# Nanobody substitutions at the surface of a winged helix-turn-helix regulator

Target, a winged helix-turn-helix transcriptional regulator from Pseudomonadota: MRNYAALNHIFRALGDPTRRHIIELLCDGDATVSFIAEPLPMSLAMVTRHVHALERRGLIRTHKIGRVRTCWLEPEALRLLEEWVRYQRSRWERHQRRV

Starting binder, a nanobody (VHH): QVQLQESGGGLVQPGSSLRLSCAASGFDFGDYIMHWVRQAPGKGPEWVSSINPLSDFINYATSVKGRFSISRDNPSKTLYLQMNSLRPEDSAVYYCARRRGRGGGPGGPGKLYRGQGTQVTVSS

Computed backbone of the complex, before any changes:
Amino acid sequence: MRNYAALNHIFRALGDPTRRHIIELLCDGDATVSFIAEPLPMSLAMVTRHVHALERRGLIRTHKIGRVRTCWLEPEALRLLEEWVRYQRSRWERHQRRV
Amino acid sequence: QVQLQESGGGLVQPGSSLRLSCAASGFDFGDYIMHWVRQAPGKGPEWVSSINPLSDFINYATSVKGRFSISRDNPSKTLYLQMNSLRPEDSAVYYCARRRGRGGGPGGPGKLYRGQGTQVTVSS
């Protein structure tokens, strides 16, 4: 089975520019939801919804201690996307060779 | 070692402009989101602006939006902050910053590498 369900979750999560930016922030290190929200033009509640959407789809993990929720990247989730893109591009390149 | 060196601050009158620079070394500058943070005397740090590696995601604190412009030049490893229409409430030490975080697991929030800062004073 080619993990199409998992791939669909990844594409849905990354189709939003805010969620892509959250991933970029977490590539630099773990962050609290408050830190993630600082550079975003939206409420803390809206940012929390994006964080939950990423966690539910397996792209990040979180842990709450008291009132502080810390987030970090789940790097294995992005590997499936990378592999799929590489595979389709390689197939296309092989089929385009003529001469 | 990560090094960040801010410059370009000064004493100016309200309505003036200043351009801050930050020279970075000791890390792959083009691979990190960069931030400007400021701190006024007796106050906690205040996030000002952030810019991602490709300069296609940029945000500002509400208090500076429309007046400040962040940019970067990755080949020269330099971060900039253009500050226009300066107000007395913009007076602070300005720091450029990068996350100190390591991947994986819960970590302390707000761990940053930053420089010594550059003083901006806006006063009539």

The site combines a helical face of the target (His21, Glu24, Leu25, Asp28, Phe35 and Glu38), the adjoining loop residue Pro39, and a strand region (Gly29 to Thr32, His63, Ile65, Thr70 and Trp72). The nanobody's CDR1 and CDR2 loops and framework Trp47 meet the helical side, while CDR3 extends to the strands. Numbering is sequential along each chain and follows no antibody scheme. All structures and binding changes described here are computational predictions, not observations.

## The helical face and the neighboring strands

The first design combines phenylalanine 57 to serine with glycine 101 to alanine. In the starting binder, the initial baseline, Phe57 in CDR2 rests against target His21 and Leu40, while Gly101 in CDR3 grazes target Asp28, Gly29 and Asp30. The predicted effect is a looser hold on the target. No reliable pose emerges. Loss of aromatic packing or crowding at position 101 could be responsible, but the two cannot be separated.

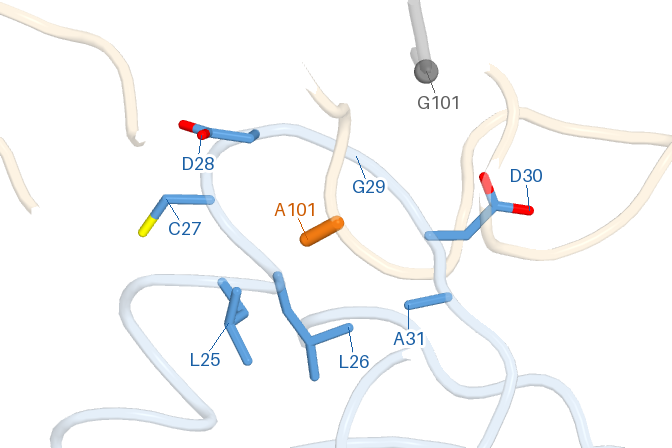
Glycine 101 to alanine, overlaid on the earlier pose near target Asp28, Gly29 and Asp30, with the old residue gray, the new one orange and target residues blue. Dashes in these pictures mark polar contacts in a single prediction; the text counts only contacts that most of the models share.

The next substitution is glycine 103 to arginine, at a CDR3 position with no persistent target contact. This variant is predicted to bind better and becomes the baseline. Arg103 lightly touches target Asp30 and Trp72. Elsewhere, binder Asn52 gains packing against target Glu24, and binder Arg99 gains a hydrogen bond to the backbone of target Gly29. Positive charge near an aspartate may help, as may a less flexible loop.

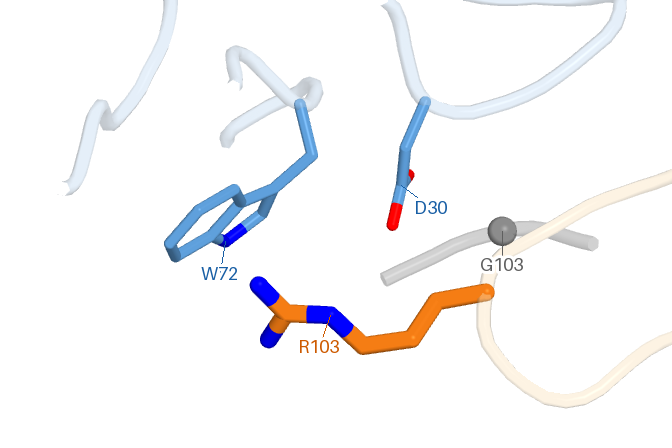
Glycine 103 to arginine near target Asp30 and Trp72, with the old binder overlaid on the new pose.

Aspartate 31 to arginine is then paired with asparagine 59 to valine. Binder Asp31 in CDR1 brushes target Asp28, and Asn59 in CDR2 lies against target Pro39. Computationally, this design binds less favorably than the baseline. It cannot be placed with confidence, so contacts do not explain the result. Any benefit of reversing the charge near target Asp28 appears insufficient in this combination.

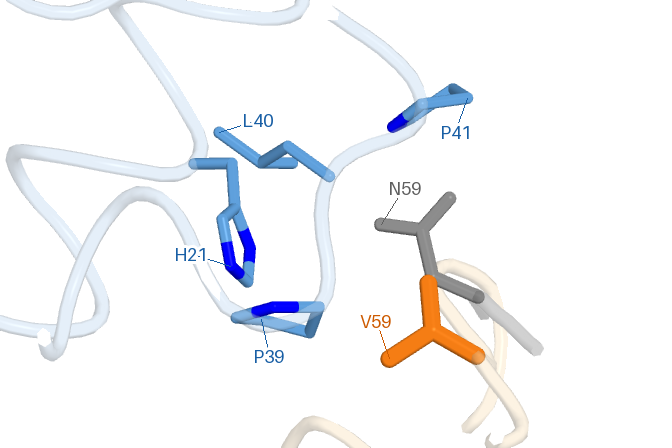
Asparagine 59 to valine, with target His21, Pro39, Leu40 and Pro41.

Isoleucine 33 to serine alters a CDR1 residue that sits against target Glu24, Leu25 and Asp28 and makes a backbone hydrogen bond to that aspartate. The modelled hold on the target is far looser. No dependable pose is found, but a small polar side chain would probably leave target Leu25 without its hydrophobic partner.

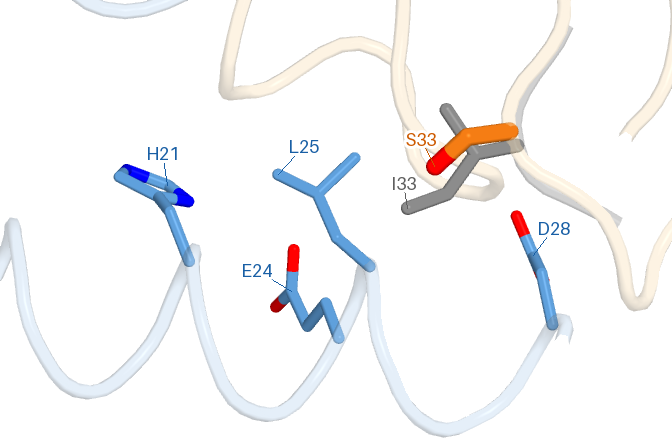
Isoleucine 33 to serine, with target His21, Glu24, Leu25 and Asp28.

Isoleucine 33 to arginine replaces the same contact with target Glu24, Leu25 and Asp28. This variant is predicted to bind much worse, and its placement is again uncertain. Although the nearby target residues include acids, a long cationic chain does not stand in for isoleucine. Together with serine, this suggests a need for compact hydrophobic packing, and Ile33 stays.

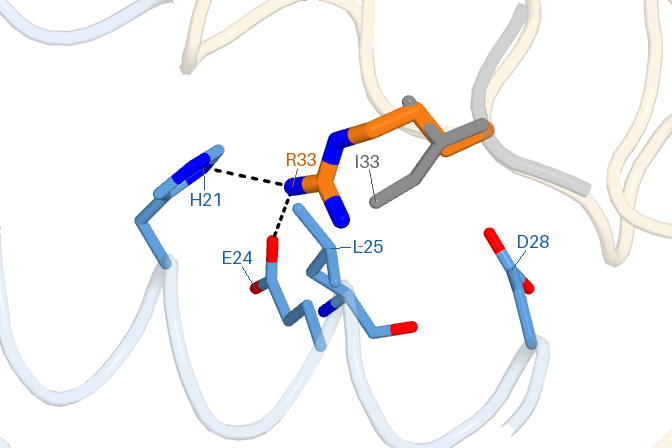
Isoleucine 33 to arginine, with target His21, Glu24, Leu25 and Asp28.

Arginine 103 to lysine changes the residue that skims target Asp30 and Trp72. Computationally, this design binds comparably to the baseline, which keeps its arginine. Lys103 retains only the light contact with target Asp30. Binder Pro109 gains packing against target Ala31, while binder Asn52 loses its packing against target Glu24. Both side chains are cationic, so the result fits a general charge or loop effect that does not require arginine's guanidinium group.

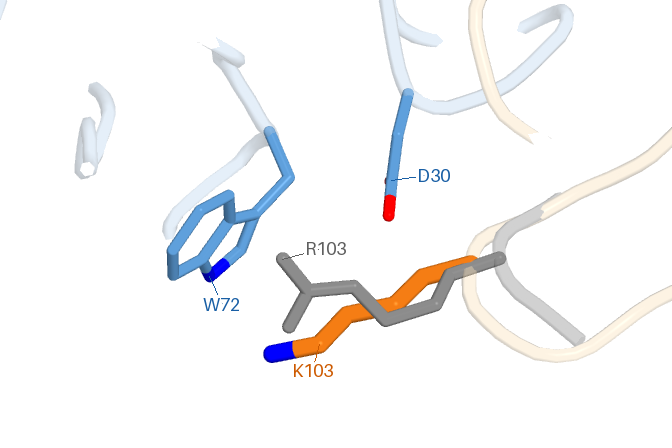
Arginine 103 to lysine beside target Asp30 and Trp72.

Proline 109 to glutamine affects a CDR3 residue that has no stable target contact in this baseline. The predicted hold is neither tighter nor looser, and proline is kept. Gln109 just reaches target Thr32. Target Glu24 loses both its packing with binder Asn52 and its proximity to the like-charged binder Asp56. These changes may offset each other, and the proline ring seems dispensable.

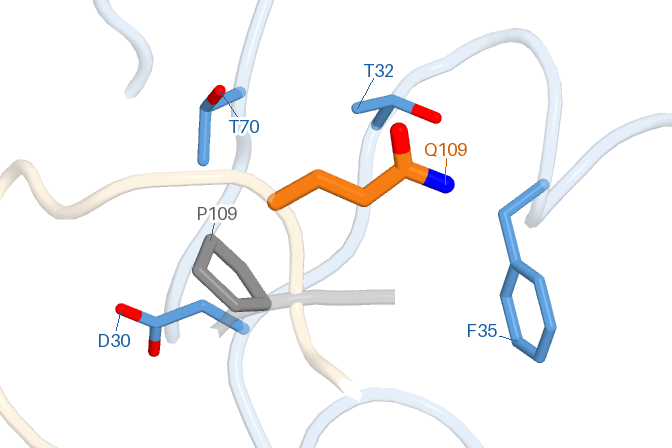
Proline 109 to glutamine, with target Asp30, Thr32, Phe35 and Thr70.

Asparagine 59 to lysine changes, on its own, the binder residue resting on target Pro39. This variant is expected to bind worse and is set aside. It yields no trustworthy pose. In the starting complex, Asn59 also hydrogen bonds to the backbone of target Pro39, so a short neutral amide may suit this spot better than a long charged chain. That reading is compatible with the earlier design containing valine.

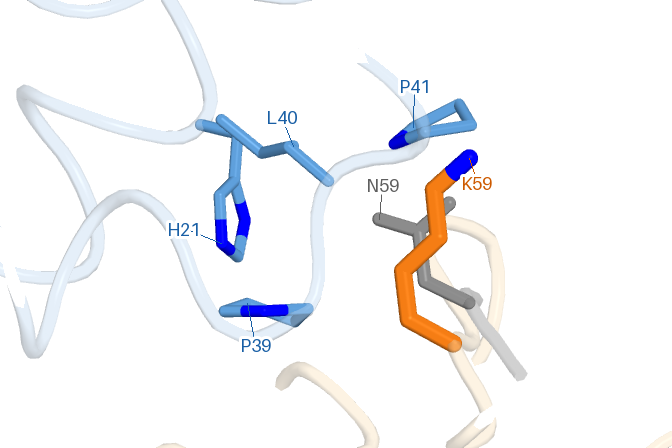
Asparagine 59 to lysine, with target His21, Pro39, Leu40 and Pro41.

## The surface around target Asp28, Ala31 and Phe35

Arginine 99 to leucine replaces a CDR3 residue that lies across target Asp28, Gly29 and Phe35 and hydrogen bonds to the backbone of target Gly29 and Asp30. Computationally, this design binds more favorably than the baseline and replaces it. Leu99 gives up the hydrogen bonds but keeps the packing and adds target Leu25. Binder His35 now meets target Phe35, while binder Ile33 loses packing against target Asp28. This patch probably rewards nonpolar coverage more than polar bonding.

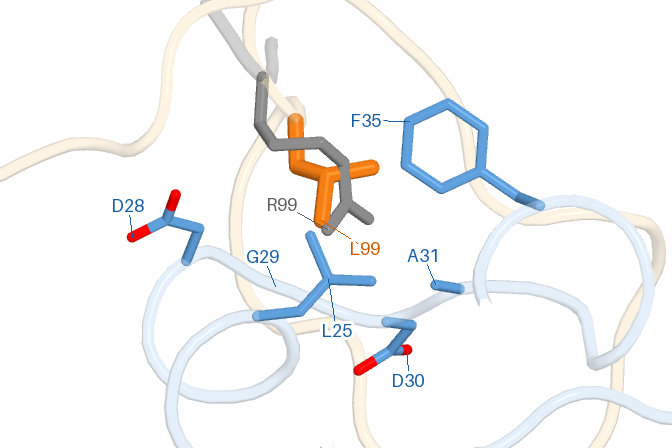
Arginine 99 to leucine among target Leu25, Asp28 to Ala31, and Phe35.

Tyrosine 32 to phenylalanine removes the hydroxyl from a CDR1 ring that leans on target Asp28. The computed hold is essentially unchanged, and the baseline stays as it is. Phe32 makes the same contact, and binder Ile33 regains packing against target Asp28. The hydroxyl appears to contribute little.

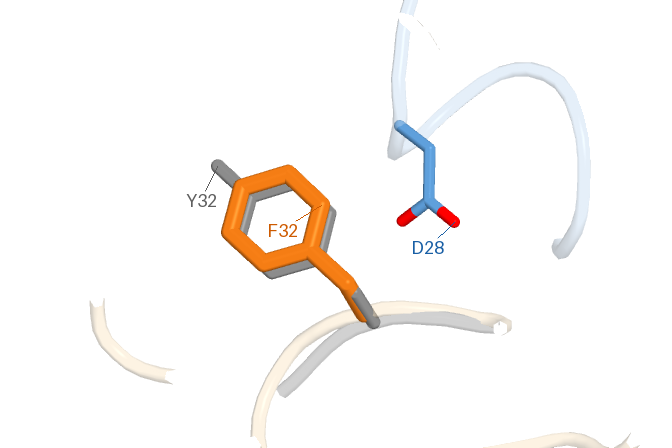
Tyrosine 32 to phenylalanine beside target Asp28.

Lysine 111 to leucine alters a CDR3 residue with no consistent target contact. This variant is predicted to bind better and is carried forward. Leu111 settles against target Ala31, although binder Asn52 loses its hydrogen bond to target Glu24. The likely benefit is an extension of the nonpolar interface around binder Leu99.

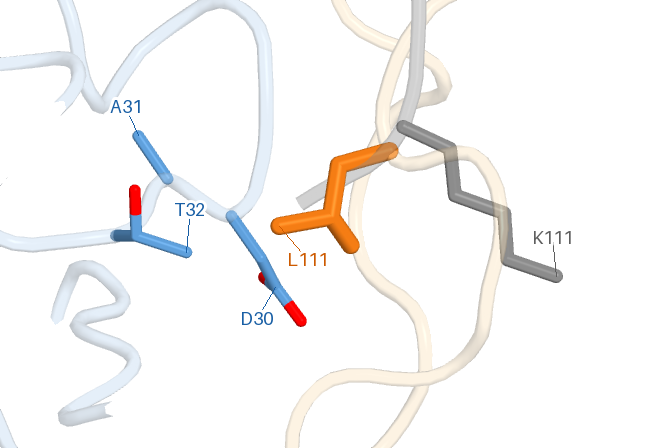
Lysine 111 to leucine, with target Asp30, Ala31 and Thr32.

The next design joins glycine 107 to alanine with leucine 112 to histidine, both in CDR3. Gly107 grazes target Thr70, and Leu112 rests on target Phe35. Computationally, the pair compares unfavorably with the baseline and is dropped. Ala107 gains a backbone hydrogen bond to target Thr70, and His112 still contacts target Phe35. A more polar partner may suit that ring poorly, or alanine may strain the loop, but neither substitution is tested alone.

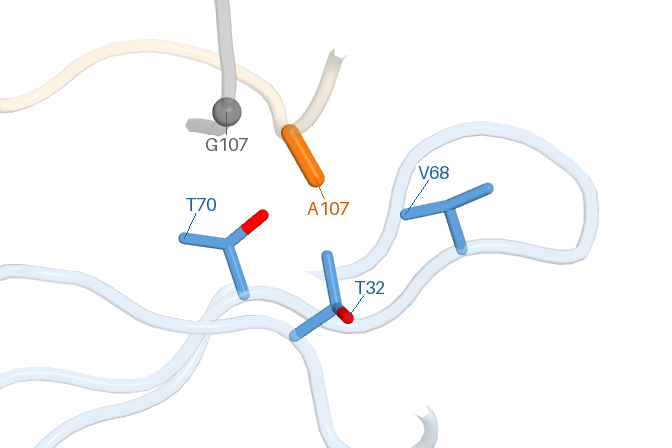
Glycine 107 to alanine, with target Thr32, Val68 and Thr70.

Leucine 99 to tryptophan enlarges the residue now covering target Leu25, Asp28, Gly29, Ala31 and Phe35. The predicted hold is neither tighter nor looser, so leucine remains. Trp99 trades target Gly29 for Ile36, and binder Asn52 recovers its hydrogen bond to target Glu24. However, binder His35 and Asn59 lose packing against target Phe35 and Pro39, respectively, and binder Gly101 loses a backbone hydrogen bond with target Asp28. The patch seems to accept a larger hydrophobe at some cost to other contacts.

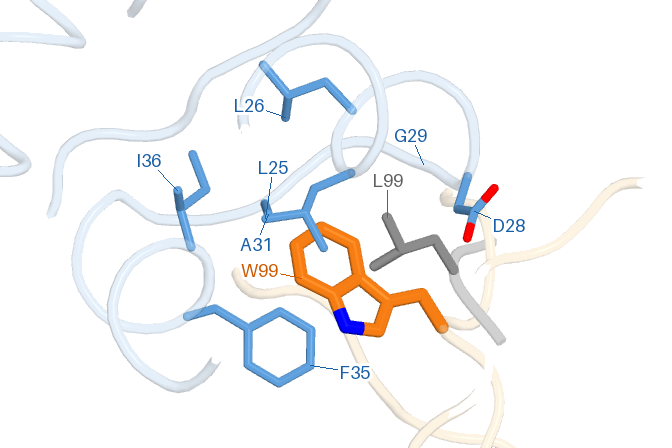
Leucine 99 to tryptophan, with target residues including Leu25, Ala31, Phe35 and Ile36.

## CDR1 and CDR2 along the helical face

Tyrosine 32 to phenylalanine returns, together with leucine 54 to tyrosine. Binder Tyr32 lies against target Asp28, while Leu54 in CDR2 has no lasting target contact. This variant is predicted to bind better, and both substitutions enter the baseline. Phe32 keeps its contact, Tyr54 makes no steady one, and binder Leu111 adds packing against target Asp30. The earlier neutral result for Phe32 points toward Tyr54 or the combination, but the contacts offer no clear explanation.

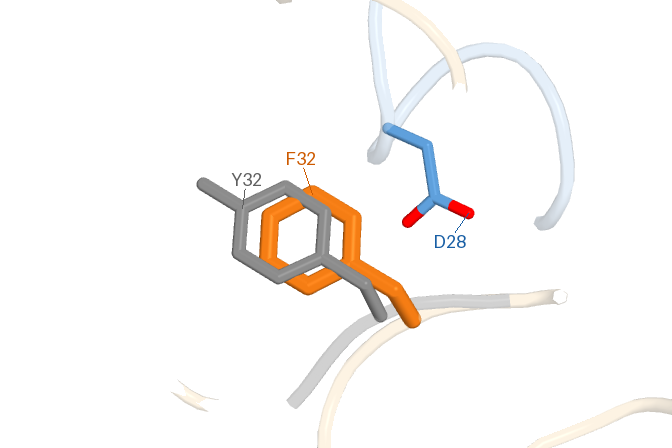
Tyrosine 32 to phenylalanine, shown with target Asp28.

Phenylalanine 57 to tyrosine adds a hydroxyl to the CDR2 ring that rests on target His21. Computationally, this design binds less favorably than the baseline and is not kept. Tyr57 still meets target His21, so no lost contact accounts for the result. One possibility is that the hydroxyl is partly shielded from water without finding a hydrogen-bond partner.

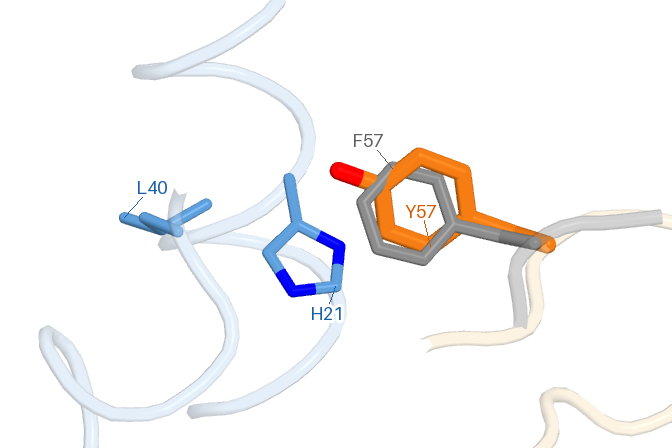
Phenylalanine 57 to tyrosine beside target His21 and Leu40.

## CDR3 around target Asp30

Leucine 99 to arginine is combined with arginine 102 to phenylalanine. Binder Leu99 covers target Leu25, Asp28, Gly29, Ala31 and Phe35, while binder Arg102 lies against target Asp30 and Trp72 and forms a salt bridge with the aspartate. The predicted hold is far looser, and the baseline is retained.

The pose shifts. Arg99 hydrogen bonds to the backbone of target Asp30 but loses packing against target Leu25 and Gly29, and Phe102 only brushes target Asp30. Binder Gly101 loses its backbone bond with target Asp28 and binder Leu111 loses its packing, although binder Ile33 gains packing against target Glu24 and Asp28. Arginine was already less favorable at position 99, and losing the salt bridge plausibly adds to the cost, but their shares are unknown.

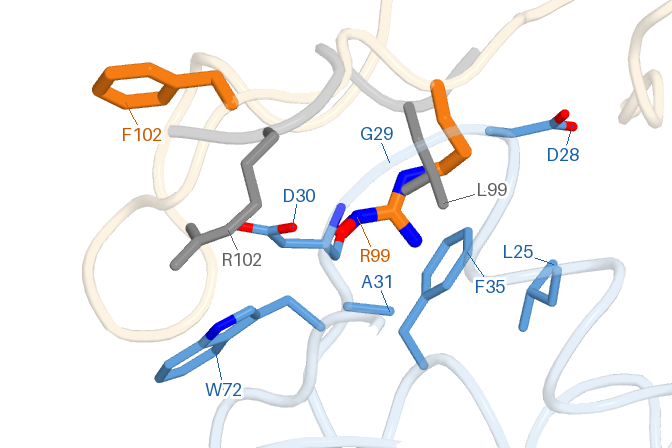
Leucine 99 to arginine and arginine 102 to phenylalanine, with target residues including Leu25, Asp30, Phe35 and Trp72.

## The interface as a whole

The best design overall has this sequence: QVQLQESGGGLVQPGSSLRLSCAASGFDFGDFIMHWVRQAPGKGPEWVSSINPYSDFINYATSVKGRFSISRDNPSKTLYLQMNSLRPEDSAVYYCARLRGRRGGPGGPGLLYRGQGTQVTVSS

It carries tyrosine 32 to phenylalanine, leucine 54 to tyrosine, arginine 99 to leucine, glycine 103 to arginine and lysine 111 to leucine. It is predicted to bind far better than the starting nanobody, with moderate confidence in the modelled interface.

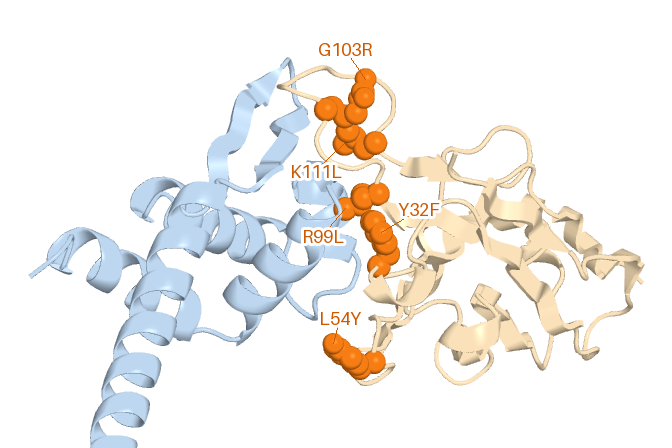
The whole final complex, with the target pale blue, the binder pale orange and side chains that differ from the start as orange spheres.

The predictions favor a binder that covers target Leu25, Ala31 and Phe35 with nonpolar side chains, despite the acidic residues around them. Binder Ile33, Leu99, Leu111 and Leu112 supply this coverage, and extra bulk at position 99 brings no gain. Along the helical side, the favored binder has an aromatic ring at 32 against target Asp28, phenylalanine at 57 against target His21, and asparagine at 59 against target Pro39. The role of binder Tyr54 is unresolved.

Positive charge appears best placed near target Asp30, where binder Arg102 forms a salt bridge and position 103 accepts arginine or lysine. Beside them, binder Gly101 pairs its backbone with that of target Asp28 and Asp30. The predictions disfavor serine or arginine at binder position 33, tyrosine at 57, lysine at 59 and arginine at 99. They also suggest caution in replacing binder Gly101, Arg102 or Leu112, although that evidence comes only from paired substitutions.